# Nanobody mutations against a helix-turn-helix domain

The target is a helix-turn-helix domain from Pseudomonadota.

Target sequence: MIAGREVISSIEALMQARTLYRDANLTLGRLARRAGIPARQISGAINRTTGKNVSQYVNEFRIAEACQLLQSTDKPVAAIMFEAGFQTKSNFNREFRRVTGLSPVEWRQQKSGAA

Starting nanobody, numbered sequentially along the chain: QVQLVESGGGLVQAGGSLRLSCAVSGRTSSINAVGWFRQAPGKEREFVATIRWSDGSTLYADSVKGRFTISRDTAKNMVFLQMNSLKIEDTALYYCAVNELPITVLLNRSDFYDYWGQGTQVTVSS

The two are predicted to dock like this:
């Protein structure tokens, strides 16, 4: 159904208008209520369009935030993890590597040019 | 190692249309998205629209939704912004920018974009 791209665009805009992804307690249910779109439509659209589940999709925003903070600040990795909306180091490290192919430390070193 | 050149700006009457172009060159294999941002005098740079390079998925600022259309031509490494129903508040210096993060989501903050053009002026008159 072509409406999947419209759902994704709405969710991407909503997610970033208030940085909802930073909320570690964000759920599909809360996202659906904020968007005014049934939860099944959101999860289906995300899966059809990206091949990802909702959690992986939300985590991409969080990893993008973490990447930016690693590049632009000297904050400890643990502080950045929490600011981006992750609650555990294991989940953060797994998702960071899934998305970027690197560890957070490797990312910072590569982007900062610190030699 | 990505270079961006905007063109197509100019003076146009309110209600009119204008088409901006962005030529992308250099190392284009790492591009995730190309976006348009704008900055009016005395204001902060604001997001306009972005398009994912791989599949053409789009994201728009609420202020331009329904009036502006972003598109891309991957064979020519070009991105376009078709601006219809222009308003005086659309007056700004328009920049294209590249995001290189290896993600599938589209991002609307300027600090996520790594390379920037010099900008093209759009002036909407009454």

All structures and effects on binding here are a model's predictions, and none has been measured.

## F112M

Should we worry that F112M, in the binder's CDR3, might wreck binding?

Prediction: No, it should enhance it. F112 lies against target A64, E65 and Q68. The slimmer, flexible methionine keeps A64 and Q68 but leaves E65, while binder L59 reaches target Q16 and binder R109 approaches target R18. These shifts do not clearly explain the gain. This mutant becomes the parent, the best design so far, on which further mutations are made.

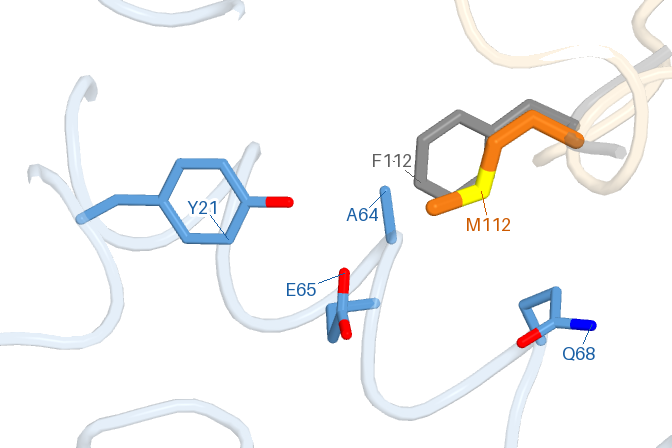
F112M near target A64, E65 and Q68, with the old side chain gray, the new one orange and target residues blue. Throughout, dashed lines are the polar contacts of just the one model drawn; a bond that most other predictions lack is treated as absent in the text.

## R109Y

What does R109Y in CDR3 do to affinity?

Prediction: It reduces it. R109 forms a salt bridge with target E65 but sits near the similarly charged R18. Tyrosine instead hydrogen-bonds to the backbone of target M15 and Q16, and binder D111 pairs with R18. The new contacts look favorable, so the cause is unclear, though the lost E65 bridge or the ring's bulk may contribute. The parent stays.

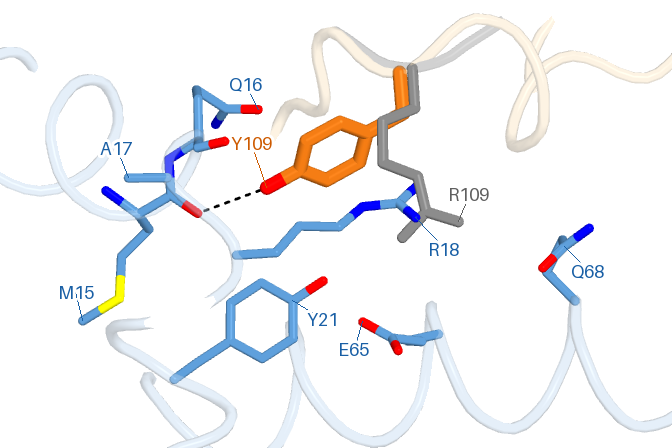
R109Y near target M15, Q16, R18 and E65.

## I103L

Does I103L in CDR3 undermine what the parent does well?

Prediction: No, it keeps pace. Both isomers rest on target A64, so the position of the branch seems to matter little. Binder V105 gains a backbone hydrogen bond to target E60, while binder L101 loses target W107. I103 is retained.

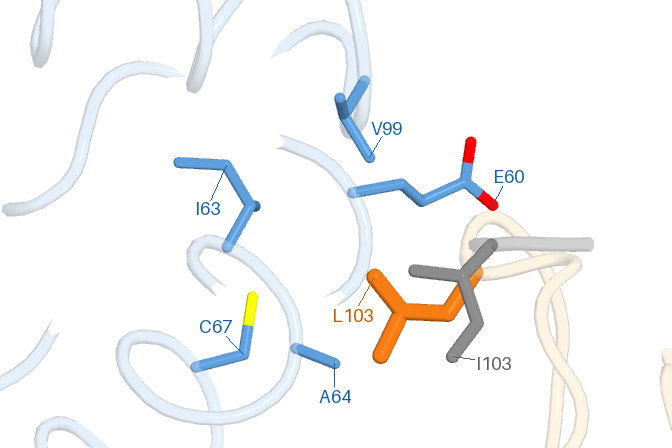
I103L near target E60, A64 and C67.

## L106Y and L107F

Do the CDR3 mutations L106Y and L107F improve binding?

Prediction: No, they are a large regression. In the parent, L106 touches target E12 and hydrogen-bonds through its backbone to E12 and Q16, while L107 lies against target F61. The mutant has no reliable placement on the target. Adjacent aromatic rings may crowd the loop, but neither can be blamed individually, and both are dropped.

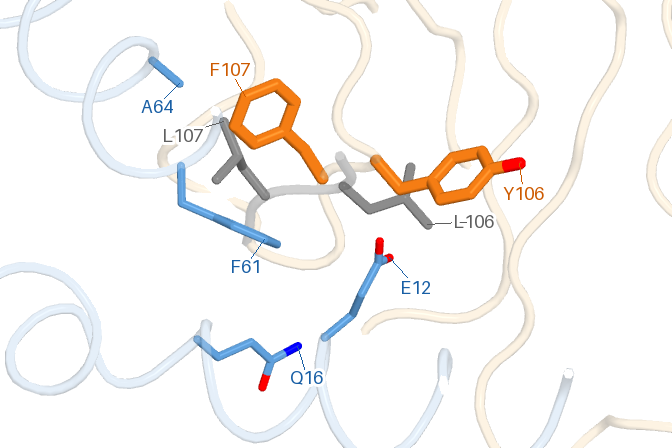
L106Y and L107F near target E12, Q16 and F61.

## L107M and N108S

Where does a mutant with L107M and N108S in CDR3 stand relative to the parent?

Prediction: Ahead of it. Methionine preserves leucine's hydrophobic contact with target F61. Serine keeps asparagine's backbone hydrogen bond to target Q16 and adds a side-chain bond to the same residue. A short hydroxyl group plausibly suits this glutamine, although either mutation could supply the gain. Both carry forward.

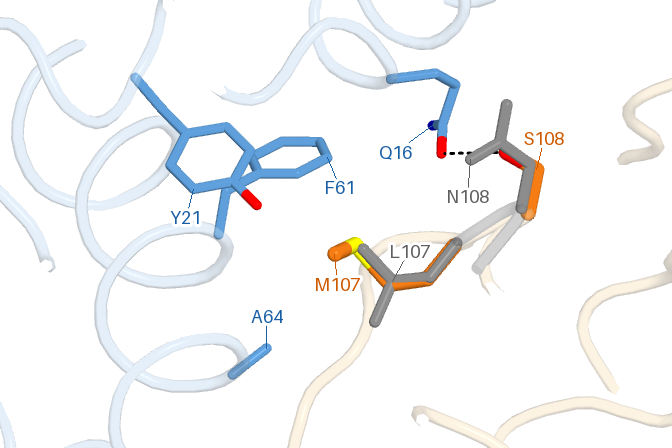
L107M and N108S near target Q16 and F61.

## R109G and M112F

Suppose R109G and M112F are present in CDR3. Does the nanobody become a poorer binder?

Prediction: No, a better one. Glycine gives up the salt bridge to target E65 but removes a positive charge beside target R18, which now pairs with binder D111. The restored F112 spreads across target R18, A64, E65 and Q68, and binder M107 reaches target A64.

Methionine was preferred at 112 while R109 was present, so removing the arginine may let the ring fit better. The mutations are not separated here, and the pair enters the new parent.

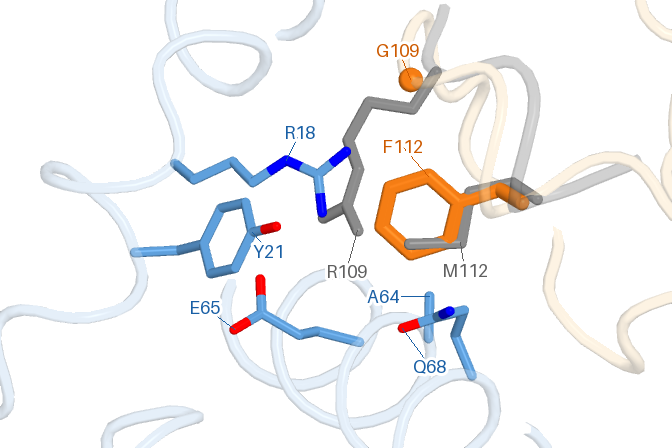
R109G and M112F near target R18, A64, E65 and Q68.

## F112R

Is there reason to fear that F112R could damage binding?

Prediction: Yes, binding worsens sharply. Of the target residues that the ring covers, arginine keeps only E65. Binder L101 also loses target A64 and W107, and binder M107 loses target F61. A positive charge near target R18 probably suits this spot poorly, and a new backbone hydrogen bond from binder D55 to target R5 does not compensate. F112 stays.

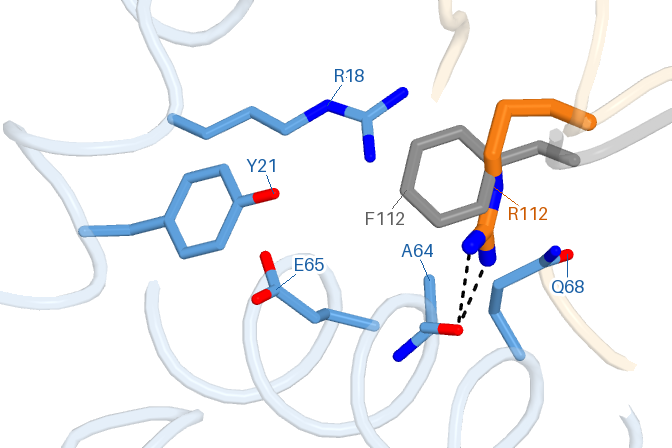
F112R near target R18, A64, E65 and Q68.

## L59Y and D111A

What happens to affinity with L59Y in CDR2 and D111A in CDR3?

Prediction: It falls steeply. In the parent, L59 rests on target A13 and Q16, while D111 pairs with target R18 and touches Q68. The model cannot settle on a bound arrangement for the mutant. Alanine cannot form the salt bridge and tyrosine may be too large, but their effects cannot be separated. Neither is kept.

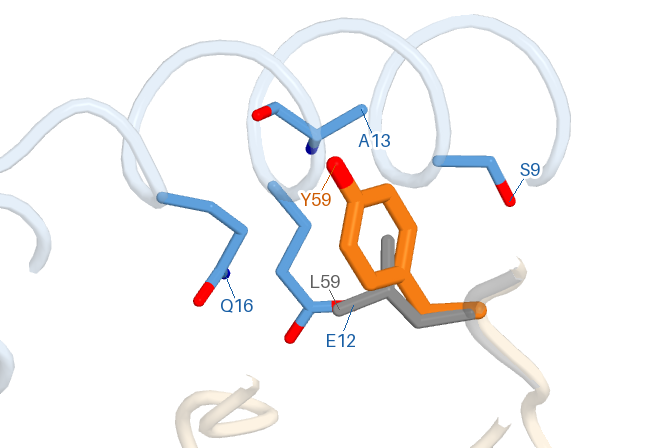
L59Y near target E12, A13 and Q16, with the mutant laid onto the parent's pose.

## T104H and L106R

Do T104H and L106R in CDR3 undermine the parent's binding?

Prediction: Yes, severely. T104 hydrogen-bonds to target K52, in a loop, and to E60, in a helix. Histidine may be too large to reproduce that geometry. Arginine at 106 might seem a match for the acidic target E12, yet the double mutant has no dependable binding position, so no such pairing can be claimed. The parent is unchanged.

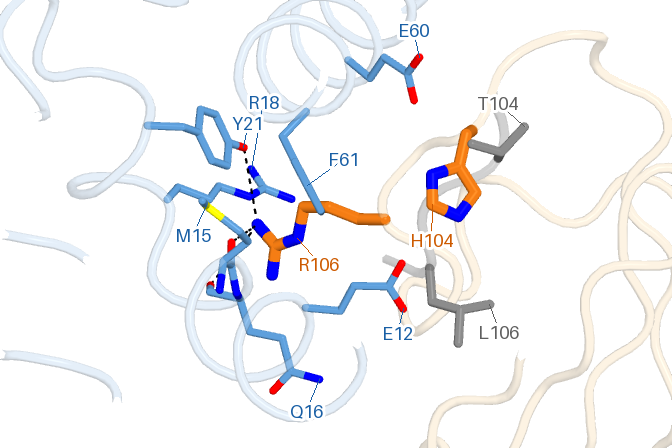
T104H and L106R near target E12, Q16 and E60.

## I103F and T104P

Is the CDR3 mutant with I103F and T104P an improvement?

Prediction: No, it is a major step back. Phenylalanine adds bulk where I103 meets target A64. Proline has neither the hydroxyl nor the backbone NH with which T104 can bond to target K52 and E60. Either change could explain why the complex is no longer modelled with confidence, and both are discarded.

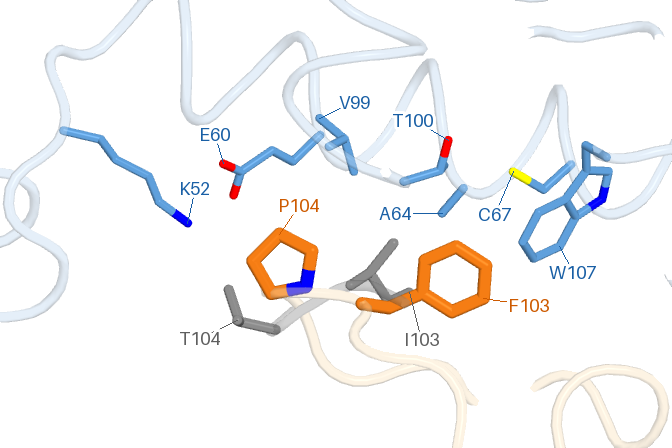
I103F and T104P near target K52, E60 and A64.

## F112L

How does F112L compare with the parent in binding the target?

Prediction: It is far behind. Leucine retains target Q68 but loses R18, A64 and E65, and a new contact between binder M107 and target Y21 does not make up for them. Hydrophobicity alone seems insufficient: short, branched leucine may lack the reach of phenylalanine or methionine. F112 remains.

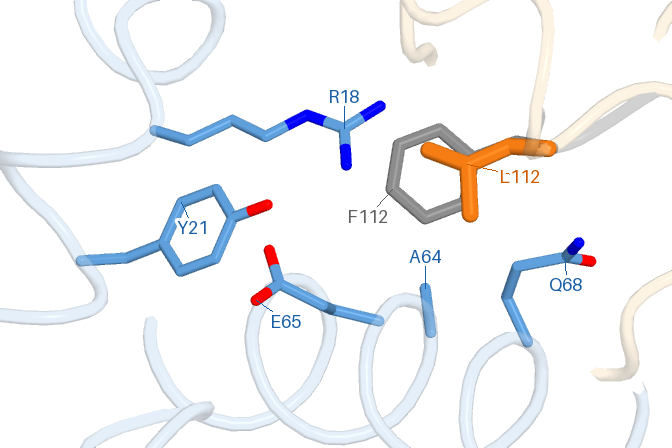
F112L near target R18, A64, E65 and Q68.

## T104K and V105G

If T104K and V105G are present in CDR3, is the nanobody a poorer binder?

Prediction: Yes, a much poorer one. Lysine replaces T104's compact hydrogen-bonding group with a long, positive side chain near target K52. Glycine removes the side chain that V105 sets against target Y57, E60 and F61. The mutant's placement is too uncertain to show whether repulsion, lost packing or a looser loop is responsible. The parent stands.

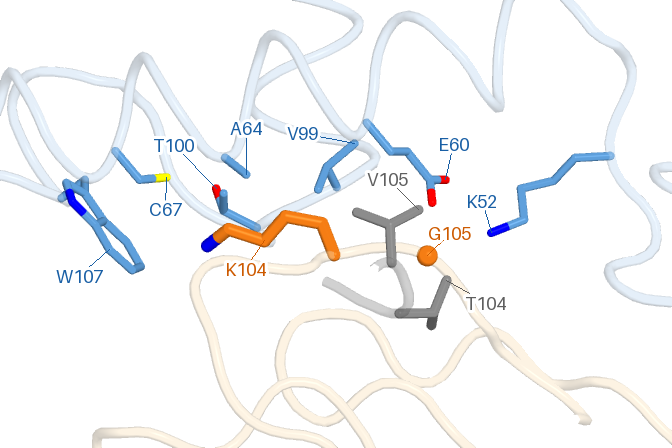
T104K and V105G near target K52, E60 and A64.

## T58D and L106F

Should we be concerned about T58D in CDR2 together with L106F in CDR3?

Prediction: Yes, binding worsens. T58 only grazes target S9, and aspartate makes no lasting contact. F106 preserves the backbone hydrogen bonds to target E12 and Q16 and still rests on E12. Little changes in the contacts, so they leave the decline unexplained. Neither mutation carries forward.

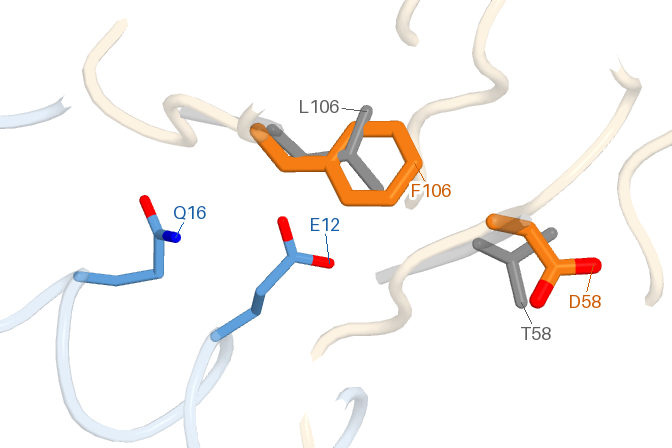
The L106F site of the T58D and L106F mutant, near target E12 and Q16.

## L59M and L101Y

What do L59M in CDR2 and L101Y in CDR3 do to affinity?

Prediction: They leave it about the same. M59 keeps target Q16 but loses A13. Y101 keeps target A64, trades W107 for C67 and Q68, and adds a hydrogen bond to Q71, while binder M107 loses target A64. Gains and losses may cancel, and the parent is retained.

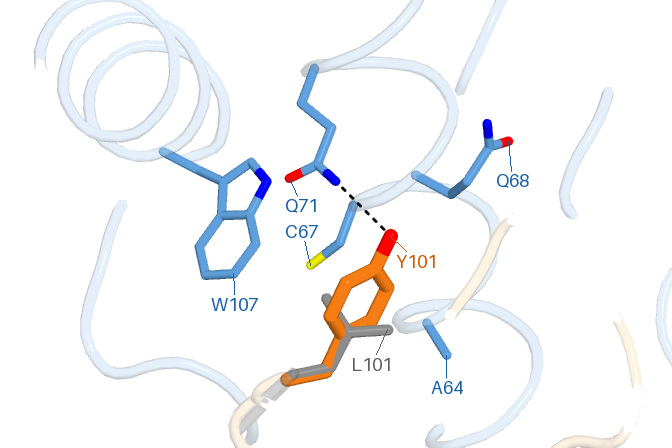
L101Y near target A64, C67, Q68, Q71 and W107.

## L106I

Does L106I in CDR3 undermine the parent's hold on the target?

Prediction: No, it holds level. Isoleucine keeps the packing against target E12 and the hydrogen bonds to E12 and Q16. Those bonds use the binder's backbone, which probably explains why a side chain of similar size serves equally well. L106 stays.

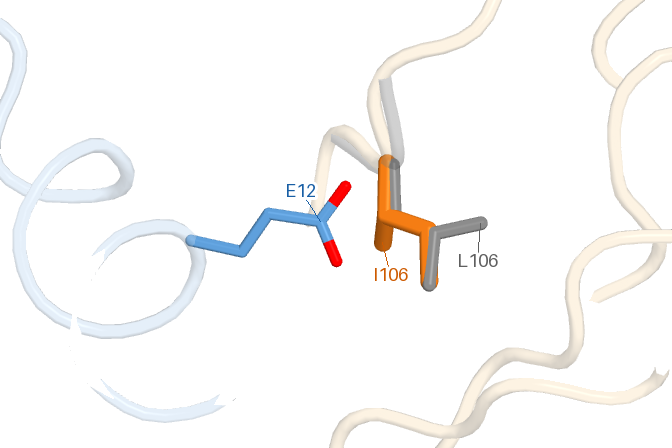
L106I beside target E12.

## The best design

The best design carries L107M, N108S and R109G, with position 112 back to its original phenylalanine. It is predicted to bind far better than the start, and its interface is modelled with confidence.

Final sequence: QVQLVESGGGLVQAGGSLRLSCAVSGRTSSINAVGWFRQAPGKEREFVATIRWSDGSTLYADSVKGRFTISRDTAKNMVFLQMNSLKIEDTALYYCAVNELPITVLMSGSDFYDYWGQGTQVTVSS

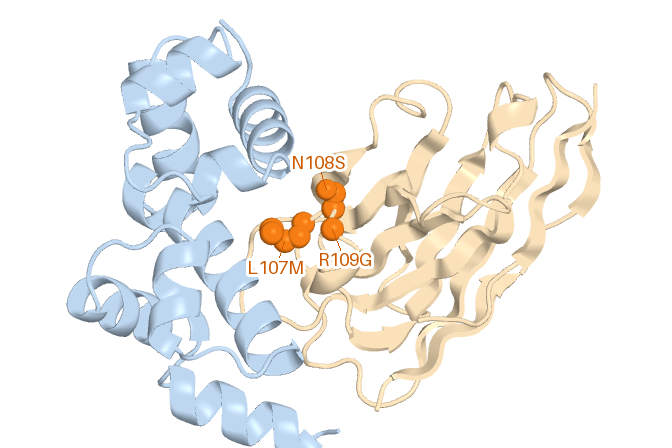
The final complex, with the target pale blue, the binder pale orange and side chains that differ from the start as orange spheres.

## What this target wants

The predictions favor a CDR3 that lays hydrophobic side chains along the target's helices: binder L101 and P102 at W107, I103 at A64, V105 at Y57 and F61, and M107 at F61 and A64. With glycine at 109, they favor phenylalanine at 112, spanning target R18, A64, E65 and Q68.

Short polar side chains supply the accompanying bonds, with binder T104 meeting target K52 and E60, S108 meeting Q16, and D111 meeting R18. Binder position 106 suits leucine or isoleucine, with its backbone bonded to target E12 and Q16. From CDR2, L59 covers target A13 and Q16, and R52 pairs with target E12.

The predictions disfavor arginine or leucine at 112 and tyrosine at 109. They also caution against replacing T104, V105 or D111 and against enlarging position 106, although that evidence comes entirely from double mutants.